# Nanobody substitutions against a bacterial RidA family protein

The target is a bacterial RidA family protein: MEITSIDPQGRSYAQGALLTGATRLLYISGQVPETPDGAVPGDFEAQCRLAWDNVLGVLARAGLSKEHLVKVTVFLSDRRHREANSRIRHEVLGGHSPALTVVITGIYDEAWLLEIEAVAAA

The starting nanobody, numbered sequentially like the target, is: QVQLVESGGGSVQAGGSLRLSCAASGVVSSIRYMGWFRQAPGKQREFVAAIMLLTGSTYYADSVKGRFTITRDNAKNTMYLQMDSLKPEDTAVYYCNAVATTPGLSLEKYWGQGTQVTVSS

Structure prediction before any mutation:
């Protein structure tokens, strides 16, 4: 299996991700910034890292890692979180560049400042 | 199966420090999350601190931020809660918990027996 990044942009995303020869697809439901016991940190950076921790946790339970991510969609509650969102994603993904969508929108619970859904393949 | 045993509770004067330990045994490689909760008399159990084992990220309740520090010794499968600048309102039974992945890929929660922390004014 191979994921080819089309026009990677240097902040751990690409204009496209071409998937070739995959035999498994993992659809990751929107991960919210809750610990497994339902605690929600108050600040955006803690919430953003926790939502990513939850994405990585779903990947790990399927025997996958961040390098298997093909597409990531981030829902942000407010424009002011744009820079922190981009910076933390880059810290988490490093050199891996999945296809990415980020939108500003209401999120199901007012306490959640972001939500991350994703698709992975192997 | 995972078993959790807390220790280190006790009585201390306001402004003092205590260190709680939570030793995990059993299928410890399946643990994804460890945390501390507390319950004061007549109140609901509340979140204190957590550590995500995959990333090492730590999270704290606002009421303890800057005063409490959660750490983990992977070699000993033991989590610690360092509690500094203790206040009478920190008086509670402190519970260790863990969340682990089952072979069926679901999550199970485990709780310790609790350890009493009493802070005198």
């Amino acid at each position: 299996m191979e994921i080819t990044s089309i026009d990677p942009q240097g902040r751990s995303y690409a204009q496209g991700a071409l998937l070739t020869g995959a035999t498994r697809l993992l659809y990751i439901s929107g991960q919210v910034p809750e610990t497994p016991d339902g605690a929600v940190p108050g600040d955006f950076e803690a919430q953003c890292r926790l939502a990513w921790d939850n994405v990585l946790g779903v990947l790990a339970r399927a025997g996958l890692s961040k390098e298997h991510l093909v597409k990531v969609t981030v829902f942000l509650s407010d424009r002011r979180h744009r820079e922190a969102n981009s910076r933390i994603r880059h810290e988490v993904l490093g050199g891996h560049s999945p296809a990415l969508t980020v939108v500003i929108t209401g999120i199901y619970d007012e306490a959640w400042l972001l939500e991350i859904e994703a698709v992975a393949a192997a | 199966q995972v078993q959790l045993v807390e220790s280190g509770g006790g009585s201390v004067q306001a402004g003092g420090s205590l260190r709680l330990s939570c030793a995990a045994s059993g299928v410890v490689s399946s643990i994804r999350y460890m945390g501390w909760f507390r319950q004061a008399p007549g109140k609901q159990r509340e979140f204190v601190a957590a550590i995500m084992l995959l990333t090492g990220s730590t999270y704290y309740a606002d009421s303890v931020k800057g005063r409490f520090t959660i750490t983990r010794d992977n070699a000993k499968n033991t989590m610690y809660l360092q509690m500094d600048s203790l206040k009478p309102e920190d008086t509670a039974v402190y519970y260790c918990n863990a969340v682990a992945t089952t072979p069926g890929l679901s999550l199970e929660k485990y709780w310790g027996q609790g350890t009493q922390v009493t802070v005198s004014s």

All structures and binding effects described here are computed, so however plausible, they remain unmeasured predictions.

## Tyr33→Arg + Leu54→Val + Tyr59→Ser

This variant is a poorer predicted binder than the starting design. Originally, the binder's Tyr33 in CDR1 lies against the target's Thr35–Asp37 loop and hydrogen-bonds to Asp37. In CDR2, Leu54 meets target Leu56, while Tyr59 rests on target Pro41 and Leu50 and hydrogen-bonds to the Leu50 backbone and to Asp53. The variant cannot be placed reliably on the target. Losing both aromatic rings is a plausible cause, though the substitutions cannot be judged separately.

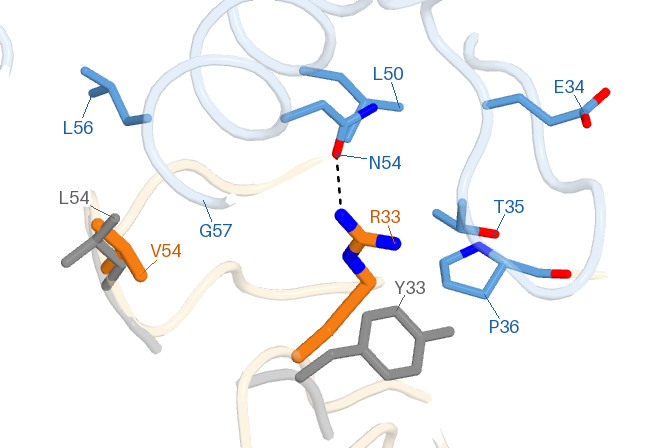
Tyr33→Arg and Leu54→Val near target Thr35, Pro36, Leu50 and Leu56, with old side chains in gray, new ones in orange and target residues in blue. The close-ups each come from a single predicted structure, whose polar contacts are dashed; some don't hold up in repeat predictions, and the text doesn't count them.

## Tyr33→Asn + Leu54→Thr + Leu107→Asp

Together, these substitutions underperform the starting design in silico. Each replaces a ring or greasy side chain with a smaller, polar one, including CDR3's Leu107, which lies against target Arg61. Aspartate could in principle pair with that arginine, but no dependable binding mode emerges. The combined loss of nonpolar surface may be too costly.

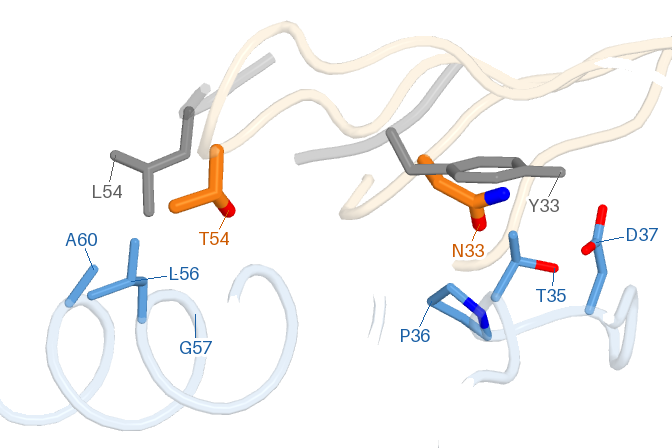
Tyr33→Asn and Leu54→Thr beside target Thr35, Pro36, Asp37 and Leu56.

## Tyr59→Asp + Thr101→Lys + Lys109→His

This combination is predicted to destabilize the complex. Its binding geometry is uncertain, but the original contacts suggest several liabilities. Asp59 would bring negative charge toward target Asp53, and Lys101 positive charge toward target Arg61, which Thr101 touches. A mostly neutral His109 would be a weak replacement for the lysine's salt bridge to target Asp37.

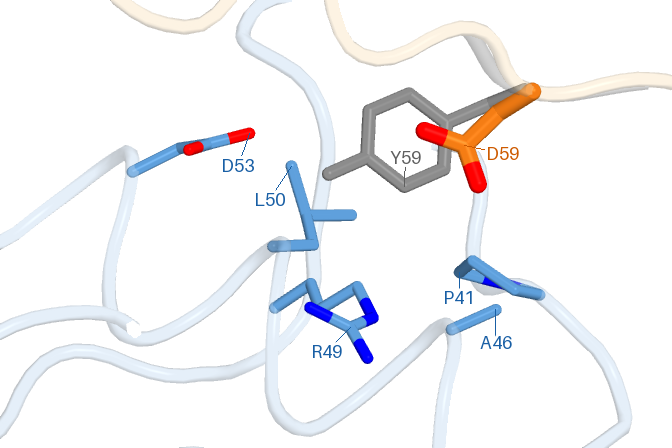
Tyr59→Asp near target Pro41, Leu50 and Asp53, with the variant overlaid on the earlier design's pose.

## Thr101→Ser

The variant performs about as well in silico as the starting design. Serine at this CDR3 position touches target Arg61 just as threonine does, so the methyl group appears to add little. Thr101 stays, and the starting sequence remains the best design so far.

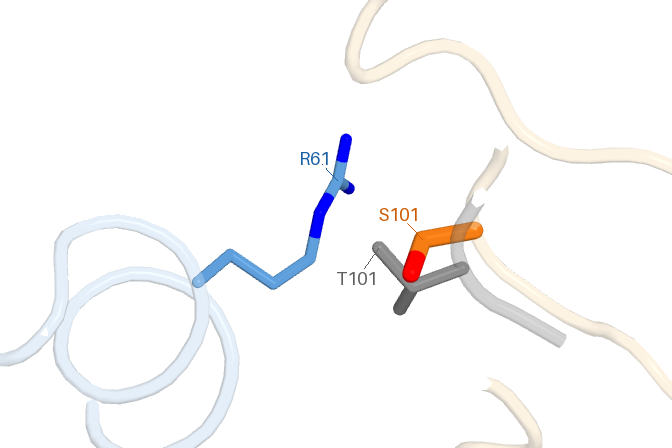
Thr101→Ser next to target Arg61.

## Tyr33→Trp

Tryptophan here makes a far better predicted binder. Whereas tyrosine follows the target's Thr35–Asp37 loop, the indole touches both Pro36 in that loop and Leu50 on a helix. The binder's framework residue Phe47 also gains contact with target Thr35.

Several interactions go: the hydrogen bonds from binder residues 33 and 97 to target Asp37, Met52's contact with target Pro36, and Tyr59's with target Pro41. A broad ring spanning two nonpolar residues seems to outweigh them, perhaps because hydrogen bonds at a surface must compete with water. This variant becomes the best design so far.

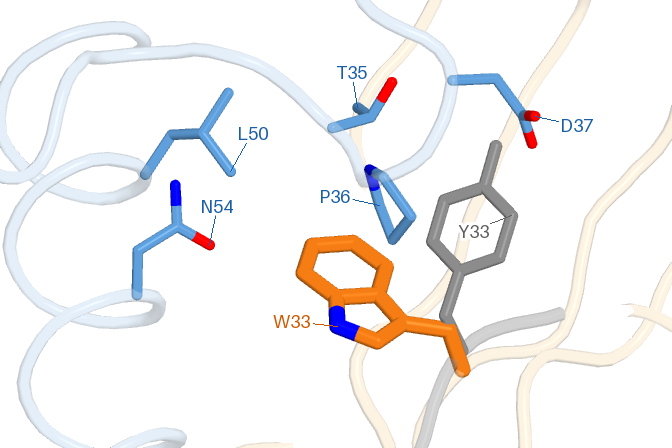
Tyr33→Trp among target Thr35, Pro36, Asp37, Leu50 and Asn54.

## Trp33→Phe + Ser57→Ala + Tyr59→Asn

These substitutions greatly underperform the Trp33 design in silico, and the modelled complex becomes unreliable. Phenylalanine has less surface to offer target Pro36 and Leu50. Alanine lacks the hydroxyl with which CDR2's Ser57 hydrogen-bonds to target Asp53, and asparagine is probably too short to reproduce Tyr59's contacts. Any of these could contribute.

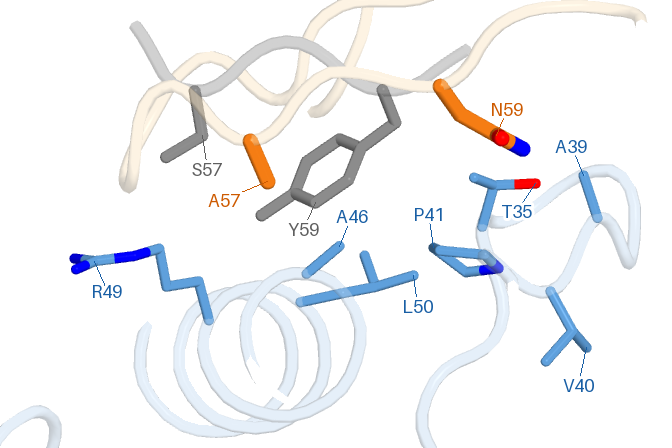
Tyr59→Asn and Ser57→Ala near target Pro41, Ala46, Arg49 and Leu50.

## Leu105→Gln

This single substitution is predicted to destabilize the complex severely. Leu105, in CDR3, only grazes target Arg61, yet with glutamine the nanobody has no well-defined position on the target. So marginal a contact does not explain the result. The leucine may help shape CDR3, but that is conjecture.

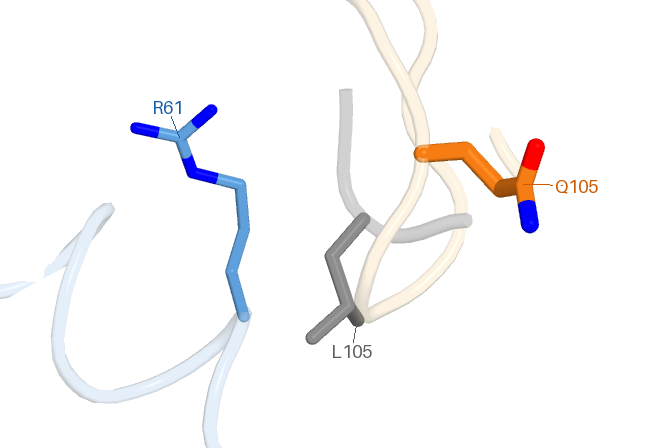
Leu105→Gln near target Arg61.

## Met52→Phe

The Phe52 variant outperforms the Trp33 design in silico. Both methionine and phenylalanine at this CDR2 position lie against target Asp53, so the contacts alone do not account for the gain. A rigid ring may cover the helix surface more snugly and lose less freedom on binding. The best design so far now carries Trp33 and Phe52.

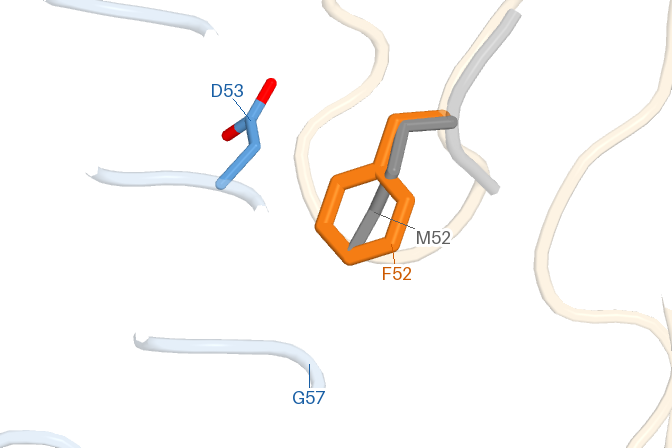
Met52→Phe beside target Asp53 and Gly57.

## Leu54→Met + Thr55→His + Val99→Glu

The result is a much poorer predicted binder, with no trustworthy docked arrangement. Methionine keeps the nonpolar character of Leu54 opposite target Leu56. Histidine, however, may be too bulky to reproduce Thr55's hydrogen bond to target Asp53. Glutamate puts a charge where CDR3's Val99 touches target Pro36, just before the acidic Asp37. Their individual effects remain unresolved.

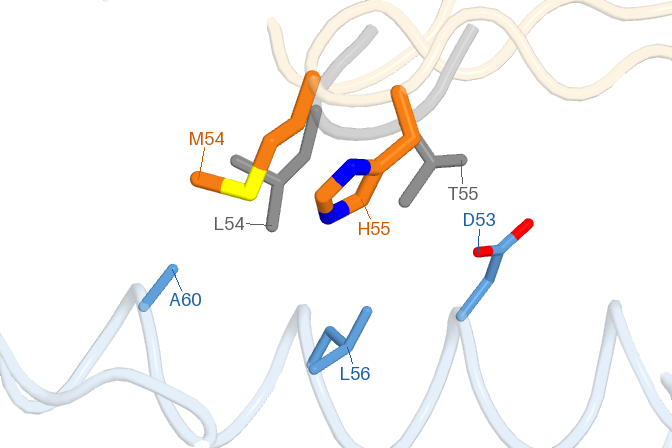
Thr55→His and Leu54→Met near target Asp53, Leu56 and Ala60, with the variant superposed on the earlier design's pose.

## Trp33→Tyr + Phe52→Met + Gly104→Thr

In silico, this variant falls far below the best design so far. It restores the starting residues at positions 33 and 52. Tyr33 touches target Thr35 and Pro36 without reaching Leu50, while Met52 spreads over target Pro36, Leu50 and Asp53. Neither glycine nor threonine at CDR3 position 104 makes a persistent target contact. The decline fits the reversal of two earlier gains, although an effect of Thr104 on loop shape cannot be excluded.

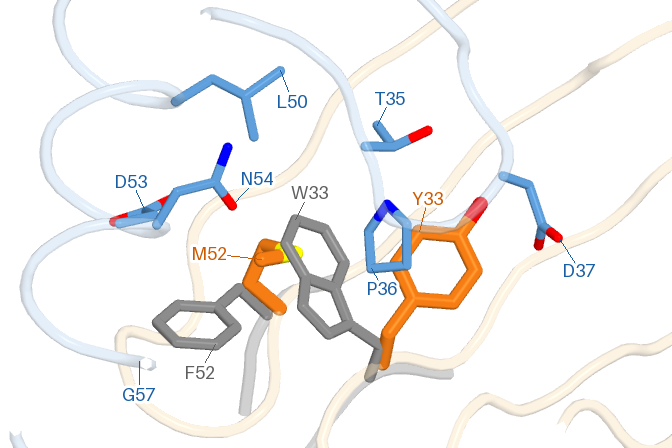
Trp33→Tyr and Phe52→Met around target Thr35, Pro36, Leu50 and Asp53.

## Trp33→Met + Phe52→Lys + Tyr59→Trp

A strong destabilization of the complex is predicted, and the variant's placement is uncertain. Flexible chains replace the rings facing target Pro36, Leu50 and Asp53, and any attraction between Lys52 and Asp53 is not enough to rescue the combination. Trp59 stays aromatic but lacks the hydroxyl of Tyr59, a residue that here hydrogen-bonds to target Asp53 and the backbone of Arg49 and Leu50.

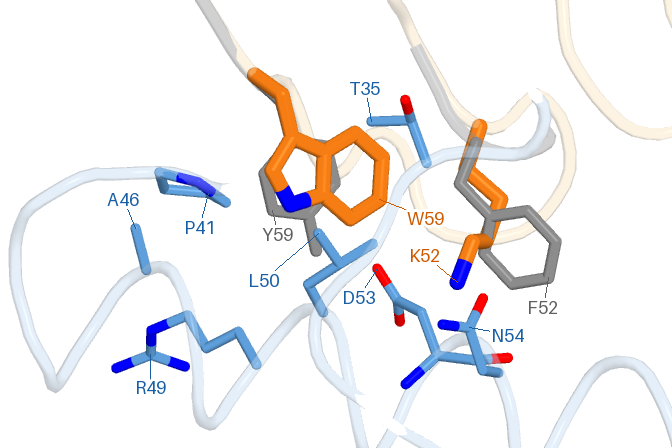
Tyr59→Trp and Phe52→Lys near target Arg49, Leu50 and Asp53, with the variant laid over the earlier design's pose.

## Phe52→Gly

Glycine yields a far poorer predicted binder. The ring against target Asp53 disappears, and no convincing complex is modelled. Removing the side chain probably leaves a gap and may loosen CDR2. Since phenylalanine also outperforms methionine, the position appears to favor firm bulk.

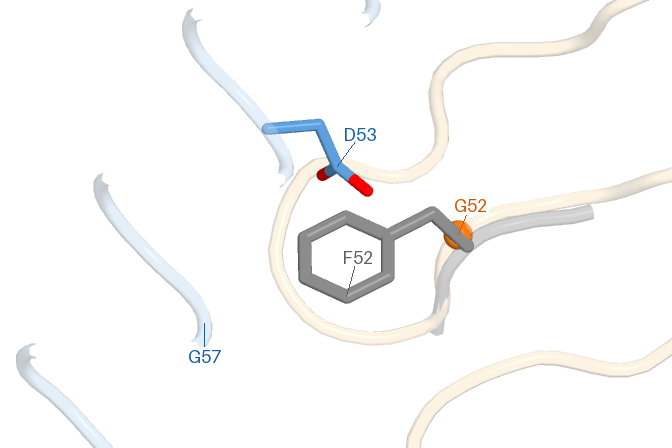
Phe52→Gly opposite target Asp53 and Gly57.

## Val99→Ala

The alanine variant underperforms by a wide margin in silico. Valine sits against target Pro36, which alanine only just reaches. The binder's Asn97 regains its hydrogen bond to target Asp37, but this does not compensate. As with Trp33, nonpolar contact around the proline seems to matter more than that bond.

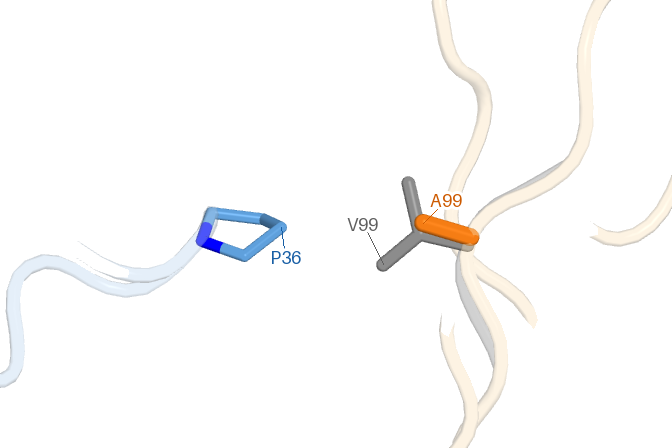
Val99→Ala next to target Pro36.

## Arg32→Glu + Ser57→Asn + Ser106→Gly

This variant is a better predicted binder than the Trp33 and Phe52 design. CDR1's Arg32 sat unfavorably near the like-charged target Arg61 in the starting complex and has no stable target contact by this stage. Glu32 lies against Arg61 and forms a salt bridge with it. Asn57 keeps serine's hydrogen bond to target Asp53 and fits more closely against it, and Phe52 now also touches target Gly57. CDR3 position 106 has no lasting contact before or after.

The charge reversal is an attractive explanation, but no variant isolates it. All three substitutions carry forward into the best design so far.

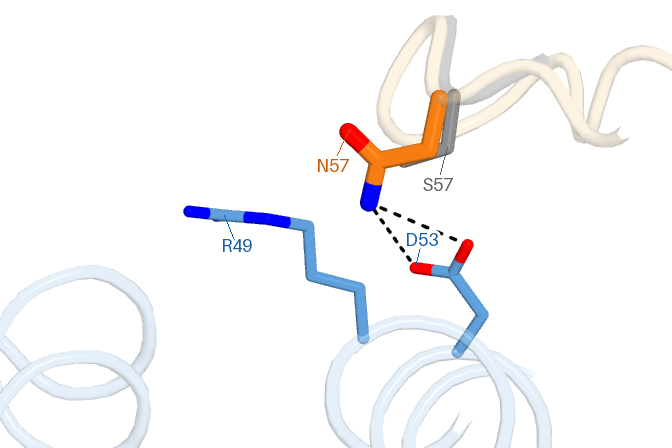
Ser57→Asn beside target Arg49 and Asp53.

## Trp33→Val + Tyr59→Met + Asn97→Arg

These substitutions are predicted to destabilize the complex greatly, leaving its geometry unresolved. Valine is probably too small to span target Pro36 and Leu50, and methionine cannot supply Tyr59's side-chain hydrogen bonds. Asn97, at the base of CDR3, only brushes target Asp37. Arginine there might pair with the aspartate or crowd the interface, and this variant cannot tell us which.

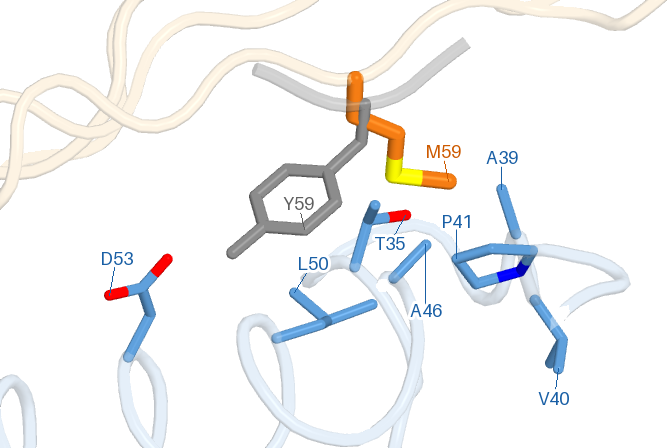
Tyr59→Met near target Pro41, Ala46, Leu50 and Asp53.

## What the predictions favor

The best design overall carries Arg32→Glu + Tyr33→Trp + Met52→Phe + Ser57→Asn + Ser106→Gly. It is a far better predicted binder than the start, and its interface is modelled with confidence.

Its sequence is: QVQLVESGGGSVQAGGSLRLSCAASGVVSSIEWMGWFRQAPGKQREFVAAIFLLTGNTYYADSVKGRFTITRDNAKNTMYLQMDSLKPEDTAVYYCNAVATTPGLGLEKYWGQGTQVTVSS

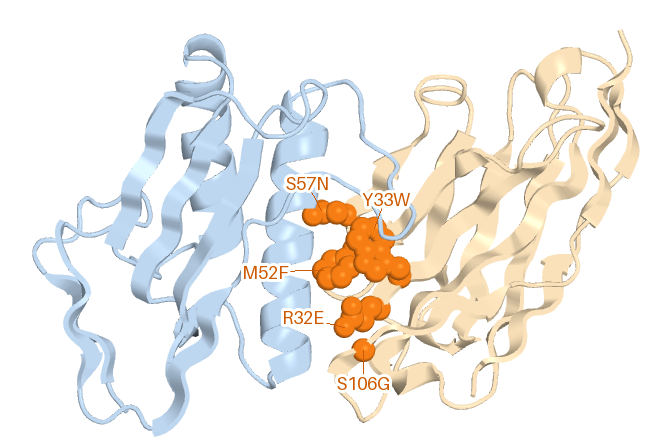
The final complex, with the target in pale blue, the binder in pale orange and side chains that differ from the start as orange spheres.

The predictions favor substantial nonpolar side chains against the target's loop and neighboring helix. Single substitutions support tryptophan at binder position 33, spanning target Pro36 and Leu50, valine at 99 against Pro36, and phenylalanine at 52 over Asp53 and Gly57. Binder Leu54 and framework Phe37 and Phe47 extend this surface.

Target Asp53 is met by neutral hydrogen-bonding groups from binder Thr55, Asn57 and Tyr59. Every variant replacing Tyr59 fares worse, though each also changes other positions. Elsewhere the modelled charges are complementary, with binder Glu32 facing target Arg61, Lys109 facing Asp37, and framework Lys65 facing Asp43. Binder position 101 accepts serine or threonine.

The predictions argue against shrinking binder residues 33, 52 or 99, and against swapping Leu105 for glutamine despite its slight contact. More tentatively, they disfavor like charges near target Asp53 or Arg61, and giving up nonpolar contact at Pro36 for a hydrogen bond to Asp37.